# Side-chain replacements in an antibody Fv against ApaG

The target is protein ApaG from Pseudomonadota: MTVTNSKIPEIEIVTVTDYVPQQSDPKNKRFVFYYTITIRNHSPIACQLMSRHWVIIDANRKVEEIYGEGVIGEQPVIAPGGEYQYSSGAVLETEIGTMEGRYFMIVSDASTTDEFEIPIPKFTLTVPRVLH

The starting Fv, with VH and VL each numbered sequentially: VH: QVQLVQSGAEVKKPGASVKVSCKASGYTFTDHIINWVRQAPGQGLEWMGWINPDDDYTDYAQKVQGRVTMTADTSTSTAYMDLRSLRSDDTAVYYCARQINSTSSQAFDVWGQGTTVTVSS VL: DIVMTQTPLSLSVTPGQPASISCKSSQSLEDFFGNKLLYWYLQKPGQPPQLLIYEADKRASGVPDRFSGSGSGTDFTLKISRVEAEDVGIYYCMQYSIHSYTFGQGTKVEIK

A model of the two together, with the target as the first chain:
Amino acid sequence: MTVTNSKIPEIEIVTVTDYVPQQSDPKNKRFVFYYTITIRNHSPIACQLMSRHWVIIDANRKVEEIYGEGVIGEQPVIAPGGEYQYSSGAVLETEIGTMEGRYFMIVSDASTTDEFEIPIPKFTLTVPRVLH
Amino acid sequence: QVQLVQSGAEVKKPGASVKVSCKASGYTFTDHIINWVRQAPGQGLEWMGWINPDDDYTDYAQKVQGRVTMTADTSTSTAYMDLRSLRSDDTAVYYCARQINSTSSQAFDVWGQGTTVTVSS
Amino acid sequence: DIVMTQTPLSLSVTPGQPASISCKSSQSLEDFFGNKLLYWYLQKPGQPPQLLIYEADKRASGVPDRFSGSGSGTDFTLKISRVEAEDVGIYYCMQYSIHSYTFGQGTKVEIK
């Protein structure tokens, strides 16, 4: 019963996060994180990223939602078999939180233009533990 | 007056270790990150790493990762840089530098006088 | 791996004349919050470096107003409106990234 999924391009989302101590201020509950998103188009059709929606939740259950056109000021077209990578930042009041969301995309086919959403799986922002 | 005073010059053989101290005065030691920067003879500046004395968080330059340990002693307001497995190309003047207390800027506003480390057989 | 390139590497200036030093980066030095992560230091002969300019164009405390910084993106400039004998030394630009700091090669300024 998956006949309707054949129209949605296969898009892979990979995330990597970094804590940024140099821009953080723990004494004032400011924890800065950079995240890098890699978007891989495994479909035979070019796809264009049009907008994004983020839900950011900290350890105190404070929720922040972000809606915006494109990413980092761009609406990239991702070729068949290609990828697009970008980085951005988030500021939390706690040492741990989560991000999740979705991308709103279109198919860049001259004969058709279909809109679709790609979920961004939840990932964790965390201050790494001091080892040793 | 804000001041960083470093330990004296060191002469070492290859394979040895060196521990350079950097004593801070004139400000709240735990309010500022301490960076370490070295300068080989006739060469430019090379960043080695930093420590936050407030929580002992560290980050090291990839070139020295695995050979360096940076620590801070808040009871004496002193930062330390321990460089192990010394090589002749570690011959340099080693500086400690205080980072300004800002989340928008990572400038080094106060520098120690430098510690000359000579590695020769 | 951000590469920082300074030009010129050496500069000989008559006292009272202007000087200009360029610093170019391989990537933009503006962060996601709009901060310019570019800094200038002077190392006078026999001394440790000292901060001149932070955030590309802001003078550090005690730095004379004959020093000015400018630039954005990948191209940055330090200007000295009238060079004095005490300005002799090596000028370094520095960038911040979350994994490292990188200095330019230095520009030696001498009085002619």

All structures and binding outcomes here are computed predictions, with no measurements behind them.

## CDR-H2 and CDR-L3

The first candidate combines VH W50Y and VH Y57E. In the starting design, our initial reference, VH W50 lies against target P21 and Q22, and VH Y57 against P21. Carrying both replacements, the Fv is probably a far weaker binder. It cannot be placed reliably on the target; losing aromatic surface around P21 may be why, though neither replacement is tested alone.

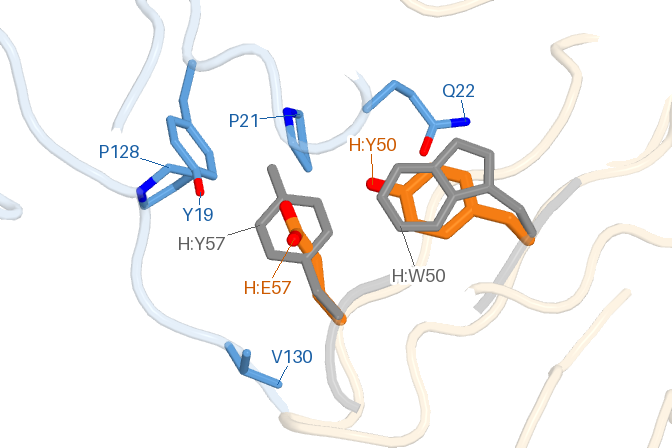
VH W50Y and VH Y57E are overlaid on the reference pose near target P21 and Q22, with old side chains gray, new ones orange and target residues blue. These views use one predicted model apiece and draw its polar contacts as dashes; some don't hold up in repeat predictions, and the text doesn't count them.

VL I98P replaces an isoleucine that touches target D18, V20 and Y34. Against the reference, this candidate wins on predicted affinity and takes its place. Proline keeps the V20 and Y34 contacts, while VL Y101 loses its hydrogen bond to target Q22. The contacts do not explain the gain, but proline may stiffen the loop in a useful shape.

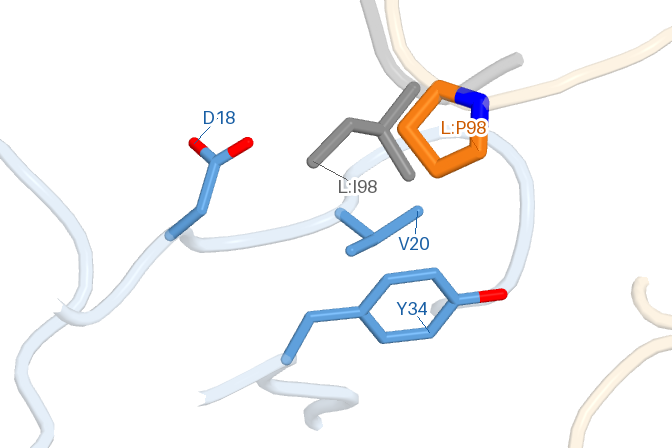
VL I98P is shown with target D18, V20 and Y34.

## CDR-L1 and its partner loops

Next come VH D31I, VL F32T and VL Y96F. VH D31 forms a salt bridge with target K27, VL F32 rests on target Y34 and S87 through G89, and VL Y96 meets target Q22 and Q23. Following these replacements, predicted binding is greatly reduced. No dependable pose emerges, perhaps because a charge pair and an aromatic contact are removed together.

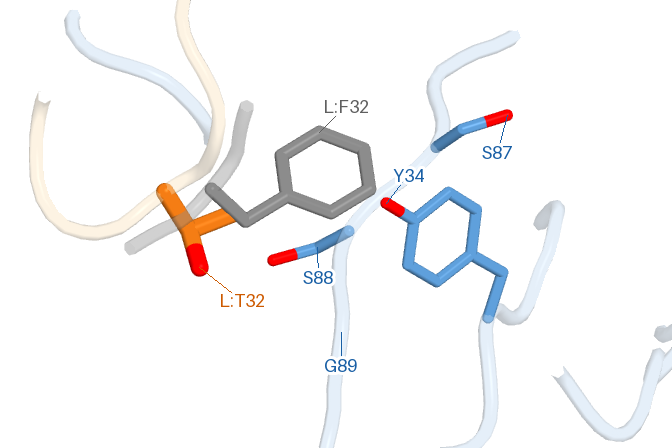
VL F32T is overlaid on the reference pose beside target Y34, S87, S88 and G89.

VH I33F and VL F33L alter an isoleucine that grazes target Q22 and a phenylalanine that covers target V32 and V91. With this pair, the Fv is probably a far stronger binder, and it becomes the reference. VH F33 now lies against target P21 and Q22. VL L33 keeps only V91, while neighboring VL F32 trades target S87 for V32, A90 and V91. The new ring may fill a gap, and the leucine may make room for its neighbor, but their contributions cannot be separated.

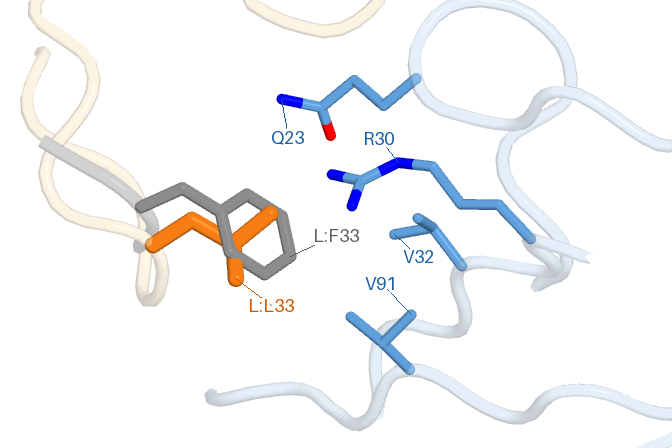
VL F33L is shown with target Q23, R30, V32 and V91.

Another candidate joins VH D54S, VL F32W and VL Y96S. In the reference, VH D54 only brushes target K27, VL F32 spans target V32, Y34 and S88 through V91, and VL Y96 meets target Q22 and Q23. This variant loses on predicted affinity. Neither serine holds a contact, tryptophan misses V32, and VL L33 leaves V91. The lost packing plausibly outweighs a new contact between VH Y57 and target Y19.

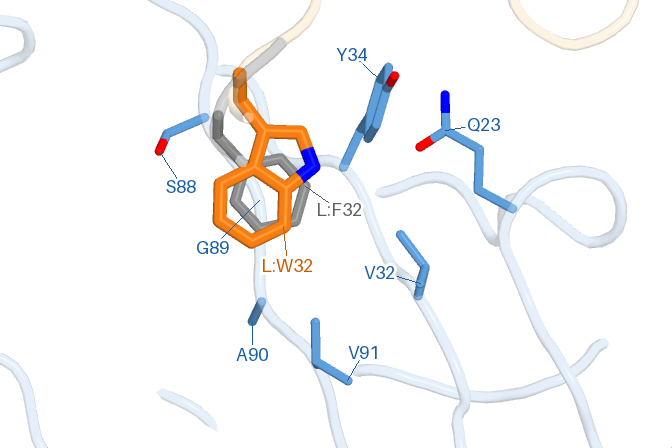
VL F32W is shown with target V32, Y34 and S88 through V91.

VL F32Q changes the same ring, together with VL L37Q at a leucine that skims target Q23 and Y34. After these replacements, modelled binding falls sharply. VL Q32 reaches only target Y34, S87 and S88, and VL Q37 still skims Q23. VL L33 gains target V32, but VL Y96 loses Q23. A polar amide probably suits the nonpolar V32, A90 and V91 surface poorly.

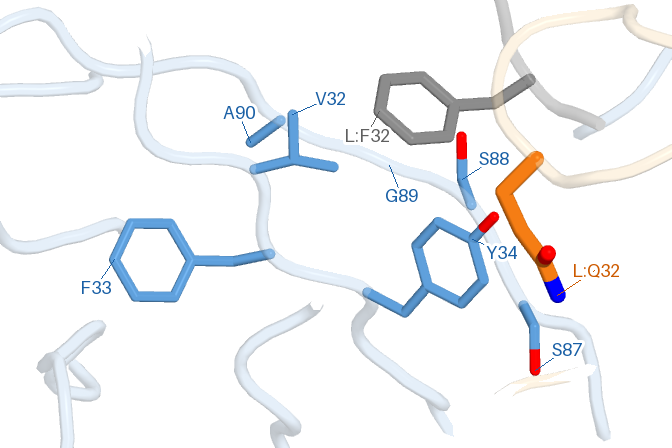
VL F32Q is shown with target V32, Y34 and S87 through A90.

## Around target Q22, Q23 and the nearby strands

VH Q99N shortens a glutamine that makes only glancing contact with target Q22. Carrying it, the Fv probably binds about as well as the reference, which stays in place. Asparagine has no persistent contact, suggesting that the glutamine contributes little here.

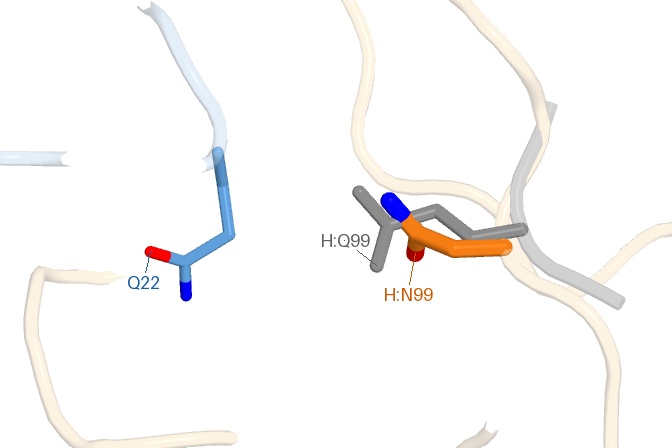
VH Q99N is shown with target Q22.

VH W50L, VL D31F and VL F32I replace, respectively, the tryptophan on target P21 and Q22, an aspartate hydrogen-bonded to target Q23, and the ring on the target strands. Against the reference, this candidate loses heavily on computed affinity. The pose shifts: VL F31 takes over much of the strand patch, and VL I32 moves to target Y35, W54, I56, I66 and A90, with a backbone hydrogen bond to G89. VH L50 keeps only Q22, and VH T103 leaves target Q23 and R30. The new packing apparently cannot repay the disruption.

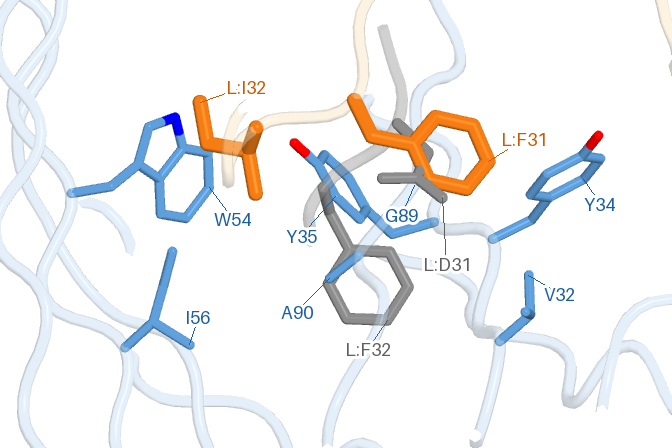
VL F32I and VL D31F are shown near target V32, Y34, W54 and G89, with the old binder laid onto the new pose.

VL F32R comes with VL P98F and VL H99Y. Besides the strand-binding ring, these replace the proline on target V20 and Y34 and a histidine hydrogen-bonded to target D18. Following the changes, predicted binding is reduced. The Fv adopts a different pose, with VL R32 salt-bridged to target E115, VL F98 at target D109 and S111, and VL Y99 around target K7. The original site probably accommodates this set poorly.

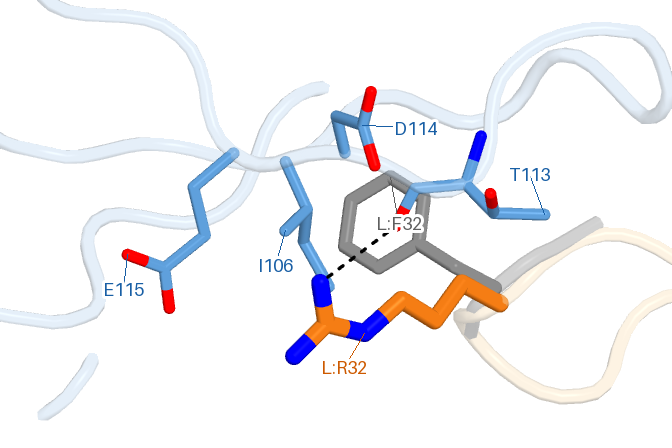
VL F32R is shown near target I106, T113 and E115, with the old binder laid onto the new pose.

VL D31M alone replaces the aspartate that bonds to target Q23. With methionine there, the Fv is probably a far weaker binder. Its placement becomes uncertain, and the likely cause is loss of the carboxylate that accepts a hydrogen bond from Q23.

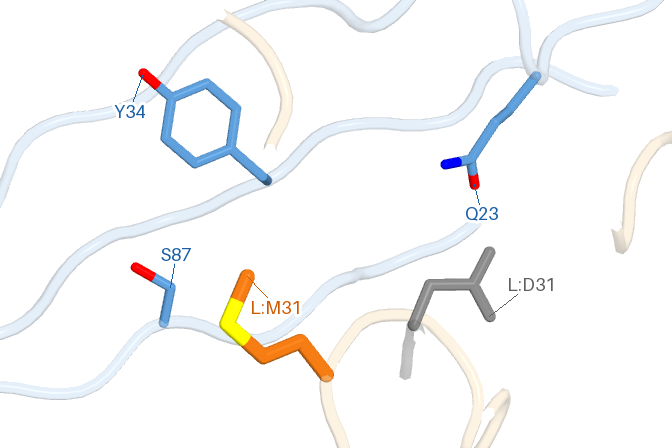
VL D31M is shown with target Q23, Y34 and S87.

## CDR-H3 and the VL loops

VH Q99R and VH S102D change two residues at the fringe of target Q22, while VL Y96F removes the hydroxyl from a ring on target Q22 and Q23. This candidate wins on predicted affinity and becomes the reference. VH R99 hydrogen-bonds to the Q22 backbone, VH D102 has no stable contact, and VL F96 keeps both partners. Hydrogen bonds also appear from VH T103 to target R30 and from VL H99 to the backbone of target Y19. Arginine's reach may help, although no candidate isolates it.

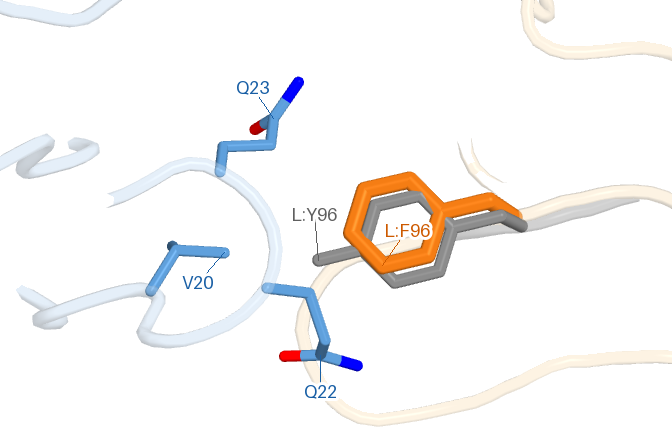
VL Y96F is shown with target V20, Q22 and Q23.

VL F32Y adds a hydroxyl to the ring spanning target V32, Y34 and S88 through V91. Following this replacement, computed binding is greatly reduced. Tyrosine retains only Y34, S88 and G89. VL L33 loses target V91 and VH T103 its packing against target R30, though VH D56 gains target H132. The hydroxyl probably fits badly against the nonpolar patch and displaces the ring.

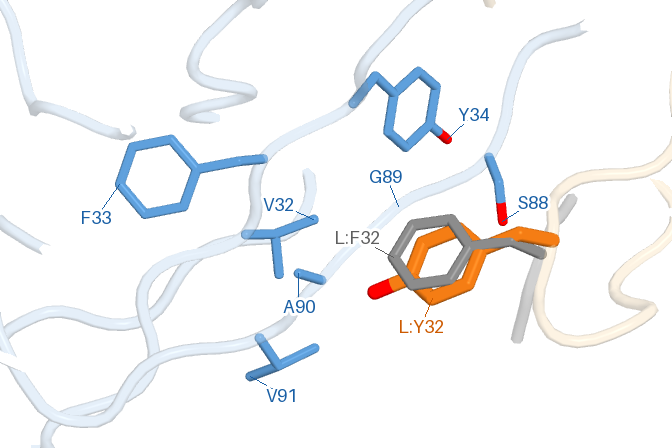
VL F32Y is shown with target V32, Y34 and S88 through V91.

VL S100G removes a side chain that scarcely reaches target Q22. Carrying it, the Fv is probably a weaker binder than the reference. Glycine makes no lasting contact, and although VL F96 gains target V20, VH T103 loses target R30 and VL L33 loses target V91. Added loop flexibility could account for these scattered changes.

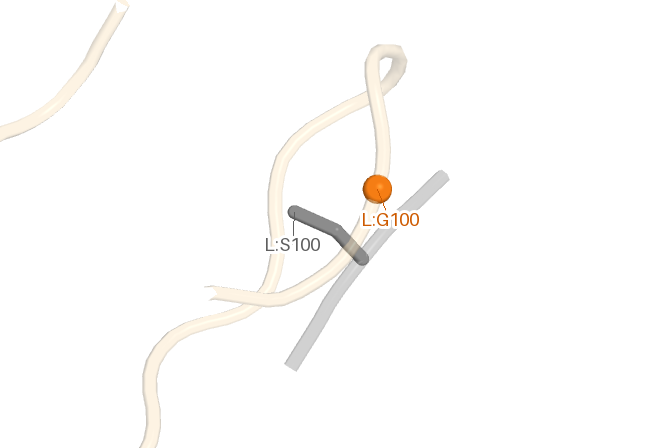
VL S100G is shown with no target residue near enough to draw.

VL F32Q, VL F96N and VL H99K replace the ring on the strands, the ring on target Q22 and Q23, and the histidine bonded to target D18, Y19 and Q22. Against the reference, this variant loses by a wide margin on predicted affinity. No trustworthy pose is found, plausibly because three anchoring points change at once.

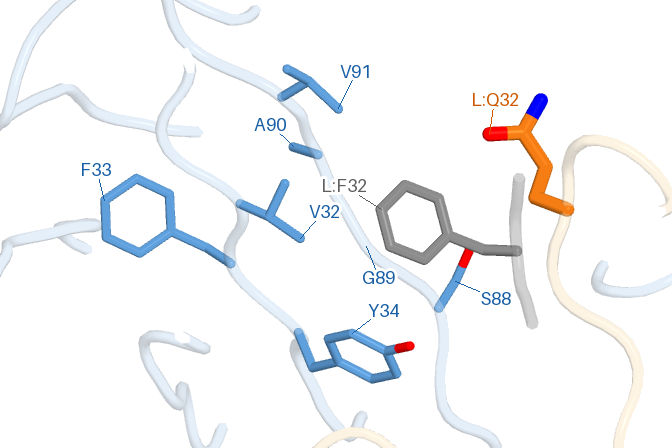
VL F32Q is overlaid on the reference pose near target V32, Y34 and S88 through V91.

## The whole interface

The best design carries VH I33F, Q99R and S102D with VL F33L, Y96F and I98P, and is predicted to bind far more strongly than the start: VH: QVQLVQSGAEVKKPGASVKVSCKASGYTFTDHFINWVRQAPGQGLEWMGWINPDDDYTDYAQKVQGRVTMTADTSTSTAYMDLRSLRSDDTAVYYCARRINDTSSQAFDVWGQGTTVTVSS VL: DIVMTQTPLSLSVTPGQPASISCKSSQSLEDFLGNKLLYWYLQKPGQPPQLLIYEADKRASGVPDRFSGSGSGTDFTLKISRVEAEDVGIYYCMQFSPHSYTFGQGTKVEIK

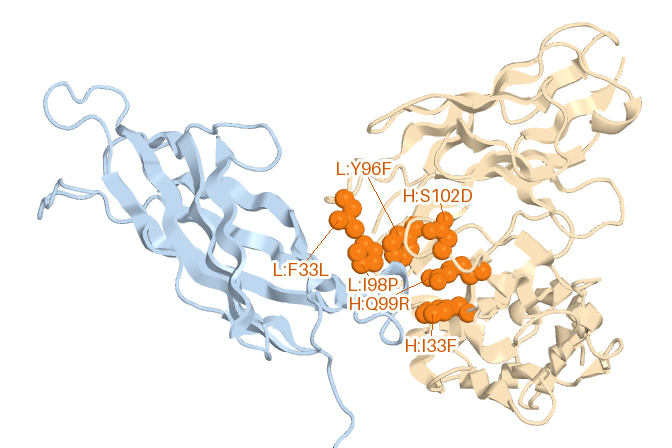
The final complex shows the target in pale blue, the binder in pale orange and side chains that differ from the start as orange spheres.

On the target strands, the predictions favor nonpolar side chains of the right size: VL F32 across target V32, Y34 and S88 through V91, VL L33 on V91, and VL P98 on V20 and Y34.

Around target P21 through Q23, they favor aromatic rings at VH 33, VH 50, VH 57 and VL 96, though this evidence comes from combined replacements. Polar partners complete the site: VL D31 for target Q23, VL H99 for D18, VH R99 and VH Q106 for the Q22 backbone, VH T103 for R30, and the acidic VH D31 and VH D54 for K27.

The clearest things to avoid, each predicted to weaken binding on its own, are tyrosine at VL 32, methionine at VL 31 and glycine at VL 100. Every combination that replaces VL F32 also fares worse, so the predictions favor keeping that phenylalanine.